# Substitutions in an antibody Fv against a DUF2750 domain-containing protein

The starting design was an antibody Fv modelled against a mostly helical surface of a DUF2750 domain-containing protein. All structures and effects described here came from computation, and none was measured in an experiment.

Target sequence: MKEQYLKNAEAFVGDVCDSLVLYGLFSEDNGWANCHAHDNSDAQAVYLFWSSEKLAKKLQNSEWADYKITAIELGVFLDSWLDGMQKQQVFAGLNWDENLYGLEIEAQVVKNSLLEKAQDISQNEAEELH

Starting design: VH: QVQLQESGPGLVKPSETLSLTCTVSGFLLGLADVHWVRQAPGKGLEWLGVIDKEEDTSYNTPFTSRLTISVDTSKNQFSLKLSSVTAADTAVYYCARAFRDYLLHWGQGTLVTVSS VL: EIVLTQSPDFQSVTPKEKVTITCRASQSVSRKLHWYQQKPDQSPKLLIKHASTLQSGIPSRFSGSGSGTDFTLTINSLEAEDAATYYCQQSNSLPLTFGQGTKLEIK

Computed backbone of the complex, before any changes:
């Protein structure tokens, strides 16, 4: 089970670096979908993100049924969201399943992983042009 | 901040198994390759082996019968076991995290002495 | 196995001088040749990747060149903090191999 949660988080990193967009569930009344941390006592909250609308949609028929799937551009996520989350000790849940199972990941770890993957893709593209 | 930290006993008796761990933080464990490199006192760097993102291993030829590299994702730890050690295995042992094909992040190293 | 031979093994140099270190491979490694600096009692630190690409945070006085079998690391205007041992490393084929090292000392 934990291996699958890690694979789900890795898929988020890969897919988002390809598509340049990620998704959360948003409500005008309540803001962005989040939950309490179970595995990290230092975490103030876990904010939830998905690499596709299809994955996010699986969560809309639960406690977030009234939330809208809302896109976040990768550049904005990297430049603003993850830095703010790290300062506030807010963790990320990446591609959690419909039962809300997944890894609770520090925002800085998410940022480091996304930046490295983006650099890897950029270098592969440069090599293909030659 | 990305950090790698080697740990393990500093003294190992000849013929026994050297066992080290490398704790990695600042990245998801399954996104990069981890290498082990050692350096005998006053000598150069020697590549021992690698475990990749798929948990597949490759070992340097002299070590294929004695070396095991593994990962425990629940503990964010990589392990090295080197069996049947001799004085020639006395060295500083490093773990290093690769980006593409170069060794970008290095641990501080831990000295292992093989002695009676 | 690809053998990397560095030259010189040791050099004592005066600050502000230009220093050149060579690395010769026993067979072509294309541009998959990297340079590391190791100060006493410290881990190696990446300086140059893929023969000539300077790693982020490394001073511009360091440069690398070469392809195939012949590579150089150059330090333009040596500083006291550059006293260290320098290693080349190839990633063209397994096993990964390092040169024997070049130790630089300050006069």
């Amino acid at each position: 089970m934990k291996e699958q949660y890690l694979k789900n988080a890795e898929a988020f990193v890969g897919d988002v670096c390809d598509s340049l967009v990620l998704y959360g569930l948003f409500s005008e009344d309540n803001g962005w979908a989040n939950c309490h941390a179970h595995d990290n006592s230092d975490a103030q909250a876990v904010y939830l993100f998905w690499s596709s609308e299809k994955l996010a949609k699986k969560l809309q028929n639960s406690e977030w049924a009234d939330y809208k799937i809302t896109a976040i551009e990768l550049g904005v996520f990297l430049d603003s969201w993850l830095d703010g989350m790290q300062k506030q000790q807010v963790f990320a849940g990446l591609n959690w399943d419909e039962n809300l199972y997944g890894l609770e990941i520090e925002a800085q770890v998410v940022k480091n992983s996304l930046l490295e993957k983006a650099q890897d893709i950029s270098q592969n593209e440069a090599e293909e042009l030659h | 901040q990305v950090q790698l930290q080697e740990s393990g006993p500093g003294l190992v008796k000849p013929s026994e198994t050297l066992s080290l761990t490398c704790t990695v933080s600042g990245f998801l464990l399954g996104l990069a390759d981890v290498h082990w490199v050692r350096q005998a006192p006053g000598k150069g760097l020697e590549w021992l082996g690698v475990i990749d993102k798929e948990e597949d291993t490759s070992y340097n030829t002299p070590f294929t019968s004695r070396l095991t590299i593994s990962v425990d994702t629940s503990k964010n730890q990589f392990s090295l076991k080197l069996s049947s050690v001799t004085a020639a295995d006395t060295a500083v042992y490093y773990c290093a995290r690769a980006f593409r094909d170069y060794l970008l992040h290095w641990g501080q190293g831990t000295l292992v002495t093989v002695s009676s | 196995e690809i053998v990397l031979t560095q030259s010189p093994d040791f050099q004592s140099v005066t600050p502000k001088e230009k220093v050149t270190i060579t690395c010769r491979a026993s067979q072509s490694v294309s541009r998959k040749l990297h340079w590391y600096q190791q100060k006493p009692d410290q881990s190696p630190k990446l300086l140059i990747k893929h023969a000539s690409t300077l790693q982020s945070g490394i001073p511009s006085r360091f440069s690398g060149s070469g392809s195939g079998t012949d590579f150089t690391l150059t330090i333009n205007s040596l500083e006291a903090e550059d006293a260290a041992t320098y290693y080349c490393q190839q990633s063209n084929s397994l096993p990964l191999t390092f040169g024997q090292g070049t130790k630089l000392e300050i006069k």

Residues are numbered sequentially along each chain, not by an antibody scheme. In heavy-chain CDR-H1, Phe27 lay against target Asn112, Ser113 and Glu116, Leu28 sat among target Leu6, Ala9, Ile105 and Val109, and Leu31 touched target Glu10 and Val13. The backbones of heavy-chain Gly26 and Gly30 hydrogen-bonded to target Asn112 and Glu10, respectively, and heavy-chain framework Thr73 rested on target Leu6.

Heavy-chain CDR-H3 faced an acidic stretch of helix. Its Arg97 formed a salt bridge with target Glu116, its Phe99 covered target Glu116, Gln119 and Asp120, and its Arg100 reached target Asp120, Gln123, Asn124 and Glu127. Each mutant was made from, and compared with, the best design so far, called the working design.

1. Light-chain K49N replaced a framework lysine that only grazed target Gln119. Following this substitution, the complex was predicted to be more stable, and the mutant became the working design. Asn49 made no lasting contact with the target, so the contacts did not explain the gain.

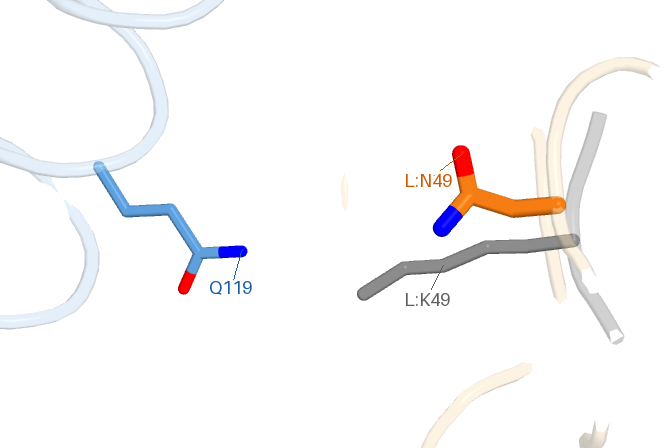
Light-chain K49N and target Gln119, with the old side chain in gray, the new one in orange and the target residue in blue. Each close-up shows one of several predicted models, with close polar atoms joined by dashes; some don't hold up in repeat predictions, and the text doesn't count them.

2. Heavy-chain L29D put an aspartate in CDR-H1, where leucine had brushed target Glu10. Predicted affinity decreased sharply relative to the working design. The mutant could not be placed reliably on the target, leaving its contacts unknown. A negative charge near Glu10 may have been repelled, or the loop may have needed leucine to hold its shape.

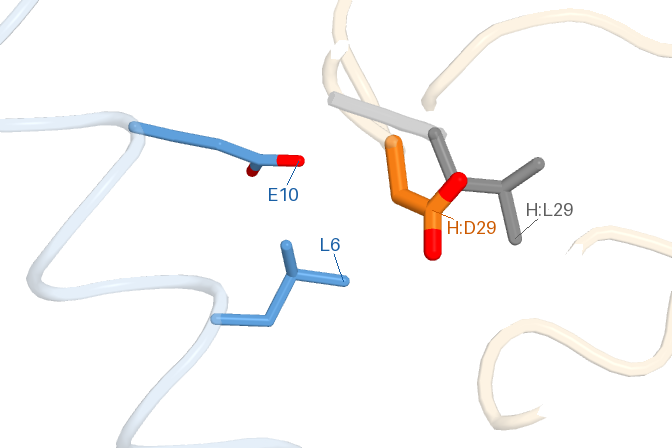
Heavy-chain L29D, laid onto the earlier design's pose, with target Leu6 and Glu10.

3. Heavy-chain L28N changed the CDR-H1 leucine that, in the working design, touched target Ala9, Ile105, Val109 and Ser113 and made a backbone hydrogen bond to Ser113. As a result, much of the predicted affinity was lost. No dependable pose emerged. Asparagine is close to leucine in size, but its polar amide probably suited this largely hydrophobic patch poorly.

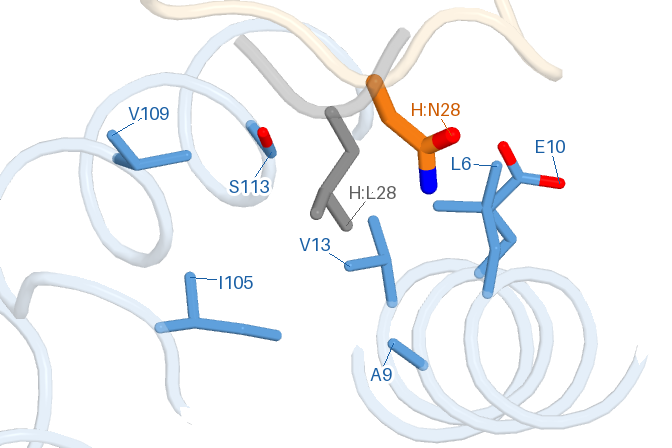
Heavy-chain L28N, laid onto the earlier design's pose, with target residues including Ala9, Ile105, Val109 and Ser113.

4. Heavy-chain F99N exchanged the CDR-H3 ring lying across target Glu116, Gln119, Asp120 and Gln123 for a small amide. Much weaker binding was computed for this mutant, and its position on the target was uncertain. Even charged and polar side chains have methylene groups on which a ring can rest, and asparagine was probably too small and polar to cover them.

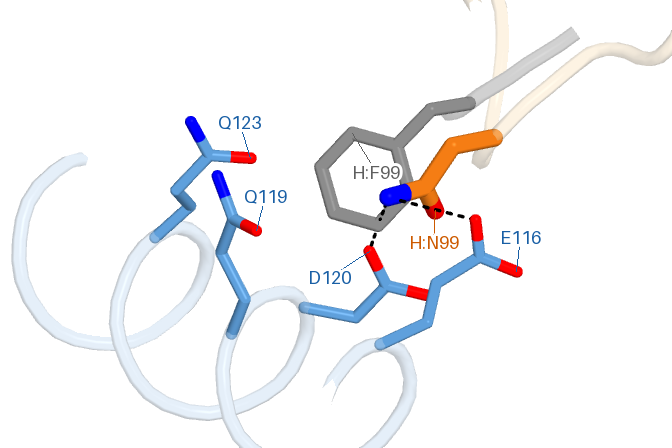
Heavy-chain F99N with target Glu116, Gln119, Asp120 and Gln123.

5. Heavy-chain R100S replaced the CDR-H3 arginine that formed salt bridges with target Asp120 and Glu127 and hydrogen bonds with target Gln123, Asn124 and the Asp120 backbone. The sequence containing R100S was predicted to bind far more loosely. It gave no trustworthy arrangement to inspect, but a short, neutral serine presumably could neither span those partners nor complement their charge.

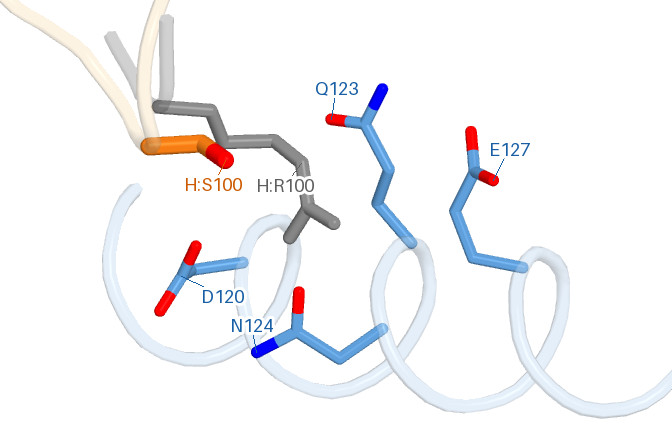
Heavy-chain R100S with target Asp120, Gln123, Asn124 and Glu127.

6. Heavy-chain R100K put lysine in place of the same arginine, opposite target Asp120, Gln123, Asn124 and Glu127. As I read the prediction, this was a large loss for binding. The pose was again unresolved. Since lysine kept the positive charge, the two mutants together suggested a need for arginine's longer reach or its flat guanidinium group, which can donate hydrogen bonds in several directions.

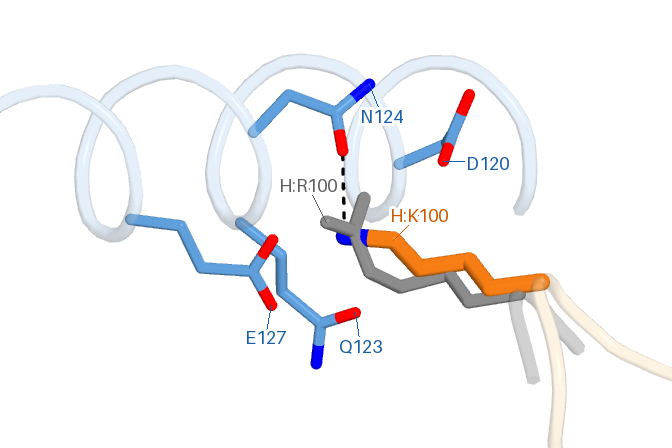
Heavy-chain R100K with target Asp120, Gln123, Asn124 and Glu127.

7. Heavy-chain F27V swapped the CDR-H1 ring that lay against target Asn112, Ser113 and Glu116 for a small, branched side chain. Following this substitution, the modelled complex was far more stable, and F27V joined light-chain K49N in the working design. Val27 touched only target Asn112, while neighboring heavy-chain Leu28 now also reached target Leu6 and Glu10. The ring may have crowded the helix, so that removing it let the loop settle more favorably.

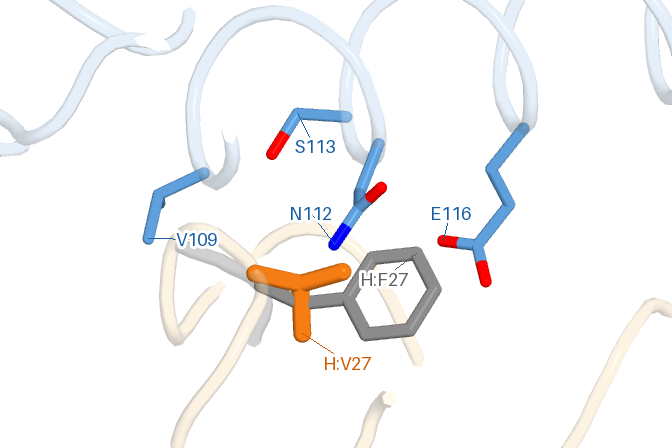
Heavy-chain F27V with target Val109, Asn112, Ser113 and Glu116.

8. Heavy-chain L28Y introduced tyrosine where leucine nestled among target Leu6, Ala9, Glu10, Ile105, Val109 and Ser113. Predicted affinity decreased greatly relative to the working design. Tyr28 kept only the Val109 contact and lost the backbone hydrogen bond to Ser113. Heavy-chain Leu29 picked up target Ser113, but heavy-chain Val27 and Leu31 lost their contacts. The bulky phenol apparently did not fit and displaced the loop.

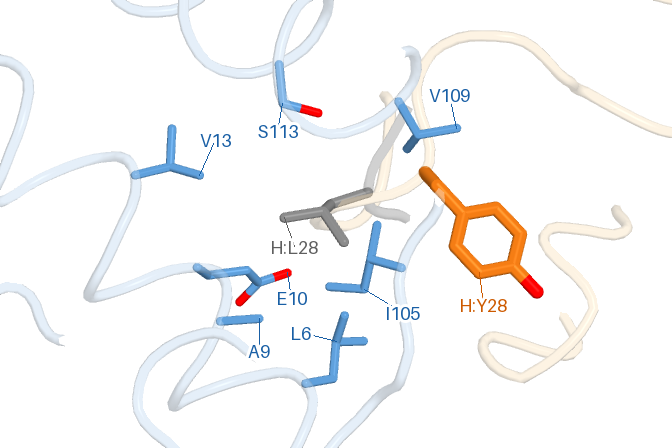
Heavy-chain L28Y with target residues including Leu6, Ala9, Ile105, Val109 and Ser113.

9. Heavy-chain F99H placed a smaller, more polar ring where phenylalanine covered target Glu116, Gln119, Asp120 and Gln123. As a result, predicted affinity toward the target fell. His99 hydrogen-bonded to Asp120 but no longer reached Gln123, and heavy-chain Arg100 traded its salt bridge and hydrogen bond with Asp120 for simple packing. The new hydrogen bond may therefore have come at a neighbor's expense.

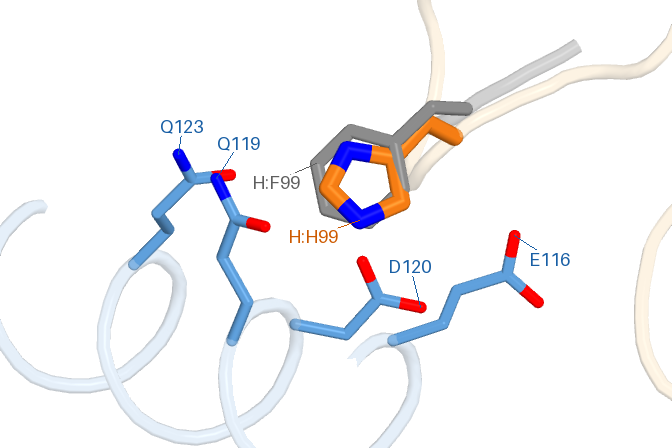
Heavy-chain F99H with target Glu116, Gln119, Asp120 and Gln123.

10. Heavy-chain R97L substituted leucine for the CDR-H3 arginine paired with target Glu116. The computed result was much weaker binding. Leu97 found no steady partner on the target, and although some contacts formed elsewhere, heavy-chain Leu28 and Thr73 both lost target Leu6. The salt bridge probably helped position the Fv as well as attracting it.

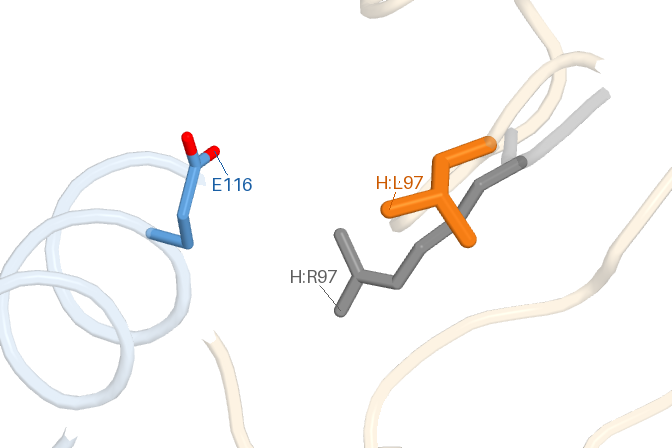
Heavy-chain R97L with target Glu116.

11. Heavy-chain V27Y put an aromatic ring back where valine touched only target Asn112. The sequence containing V27Y was predicted to bind much more loosely. Tyr27 contacted target Asn112, Ser113 and Glu116 and hydrogen-bonded to Glu116, yet heavy-chain Leu28 lost target Leu6 and heavy-chain Leu31 lost target Ser113. As with phenylalanine, a large ring here seemed to gain contacts of its own while unseating the rest of the loop.

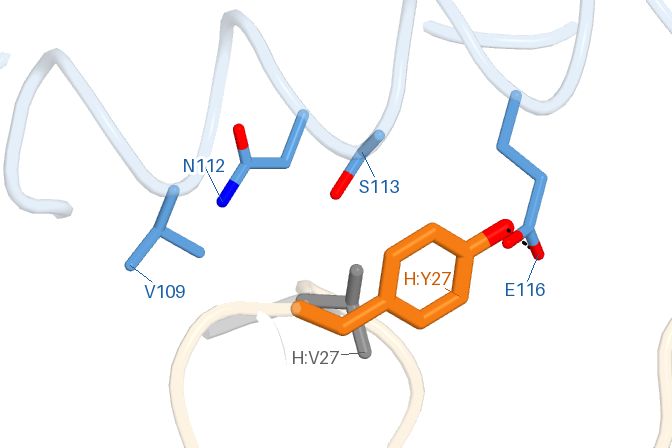
Heavy-chain V27Y with target Val109, Asn112, Ser113 and Glu116.

12. Heavy-chain L28F brought phenylalanine into the leucine's site among target Leu6, Ala9, Glu10, Ile105, Val109 and Ser113. The way I saw it, this was a large loss for predicted binding. Phe28 kept the last three partners and reached target Val13 and Leu94, but gave up Leu6, Ala9 and Glu10. Heavy-chain Leu31 also lost target Ser113. Taken with asparagine and tyrosine, this suggested that the site selected for leucine's shape as well as its hydrophobicity.

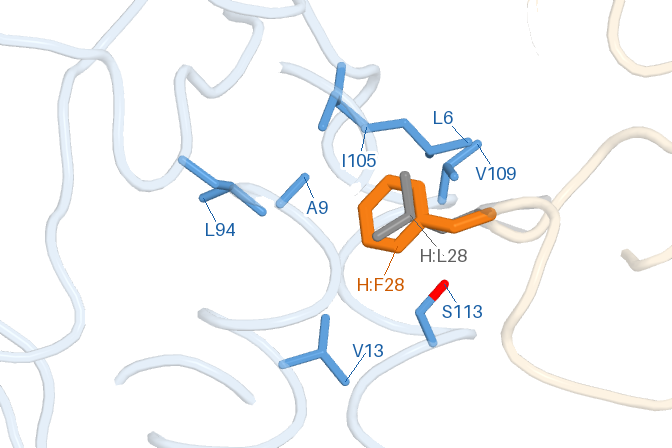
Heavy-chain L28F with target residues including Val13, Leu94, Ile105, Val109 and Ser113.

13. Heavy-chain R97Q set a neutral amide in place of the arginine that formed a salt bridge with target Glu116. Following this substitution, the complex was predicted to be far less stable. No reliable binding geometry was obtained. Glutamine can donate hydrogen bonds, but it is shorter and uncharged, so polarity alone was apparently insufficient.

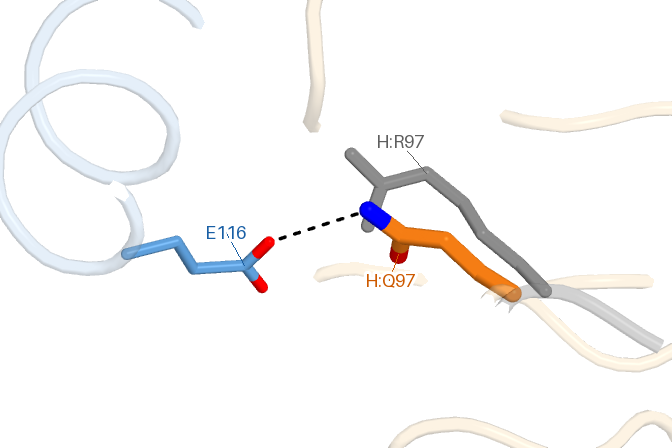
Heavy-chain R97Q with target Glu116.

14. Heavy-chain R97G removed the side chain that paired with target Glu116. Computed affinity decreased steeply relative to the working design, and the mutant had no well-defined placement. Glycine may have made CDR-H3 more flexible, but the missing salt bridge was the simplest explanation shared with leucine and glutamine.

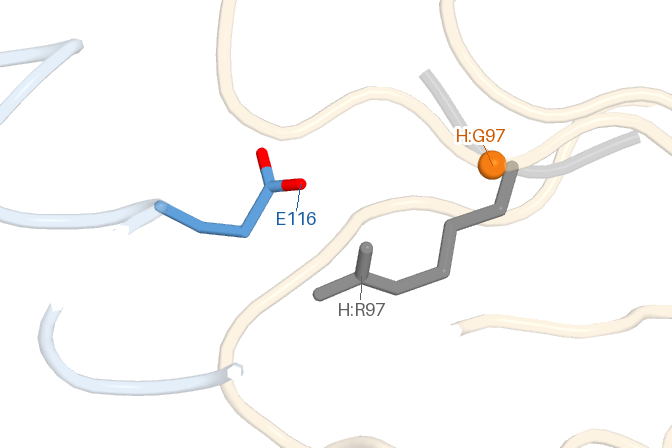
Heavy-chain R97G with target Glu116.

15. Heavy-chain L31H changed the CDR-H1 leucine that now rested on target Glu10 and Ser113. As a result, modelled affinity declined. His31 retained only Glu10, heavy-chain Leu28 lost target Leu6 and Glu10, and heavy-chain Val27 shifted from target Asn112 to Ser113. The polar ring probably disturbed the way the whole loop sat.

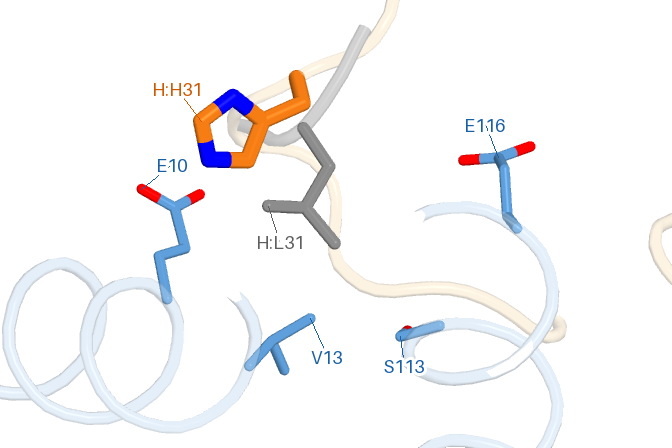
Heavy-chain L31H with target Glu10, Val13, Ser113 and Glu116.

16. Heavy-chain E55D shortened a CDR-H2 glutamate that lay close to the like charge of target Glu3. Tighter binding was computed, and the mutant became the working design. Asp55 remained near Glu3, while heavy-chain Arg100 lost its hydrogen bond to the backbone of target Asp120. The shorter side chain may have eased repulsion, but the contacts did not establish a reason.

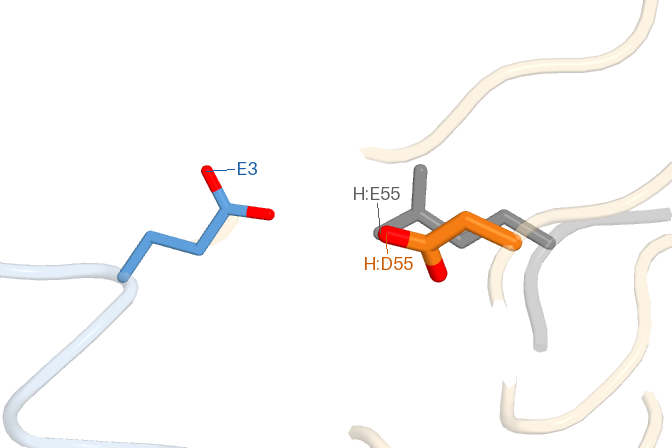
Heavy-chain E55D with target Glu3.

The best design overall combined heavy-chain F27V/E55D with light-chain K49N. It was predicted to bind far better than the starting design, and its interface was modelled with confidence.

Final design: VH: QVQLQESGPGLVKPSETLSLTCTVSGVLLGLADVHWVRQAPGKGLEWLGVIDKEDDTSYNTPFTSRLTISVDTSKNQFSLKLSSVTAADTAVYYCARAFRDYLLHWGQGTLVTVSS VL: EIVLTQSPDFQSVTPKEKVTITCRASQSVSRKLHWYQQKPDQSPKLLINHASTLQSGIPSRFSGSGSGTDFTLTINSLEAEDAATYYCQQSNSLPLTFGQGTKLEIK

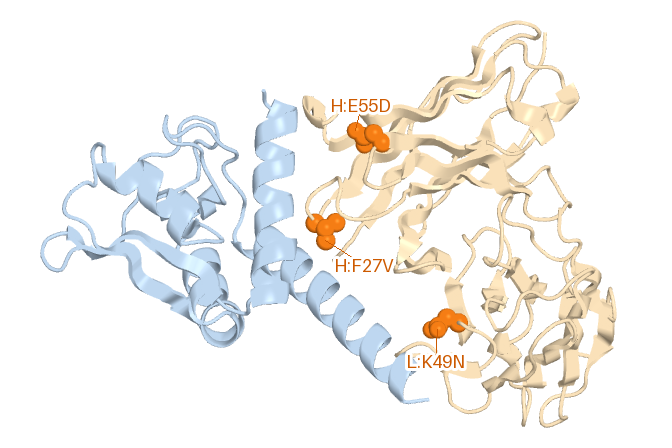
The whole final complex, with the target in pale blue, the binder in pale orange and the side chains that differ from the start as orange spheres.

The predictions favored a binder that held this target mainly through two heavy-chain loops. In CDR-H1, they favored Leu28 in the hydrophobic patch formed by target Leu6, Ala9, Ile105 and Val109, where an amide and both aromatic rings tried fared much worse. Heavy-chain position 27 did best with a compact valine, even though phenylalanine and tyrosine touched more of the target. Leucine was preferred to aspartate at heavy-chain position 29 and to histidine at position 31.

Along the target's acidic helix, the predictions favored heavy-chain Arg97 opposite target Glu116, a nonpolar ring at heavy-chain Phe99, and heavy-chain Arg100 reaching target Gln123 and Glu127. At the edges, they preferred aspartate to glutamate at heavy-chain position 55 and asparagine to lysine at light-chain position 49, for less certain reasons. The changes they disfavored were rings or polar groups in place of the aliphatic CDR-H1 side chains, a smaller polar residue for Phe99, and the loss of either CDR-H3 arginine, even to lysine in the case of Arg100.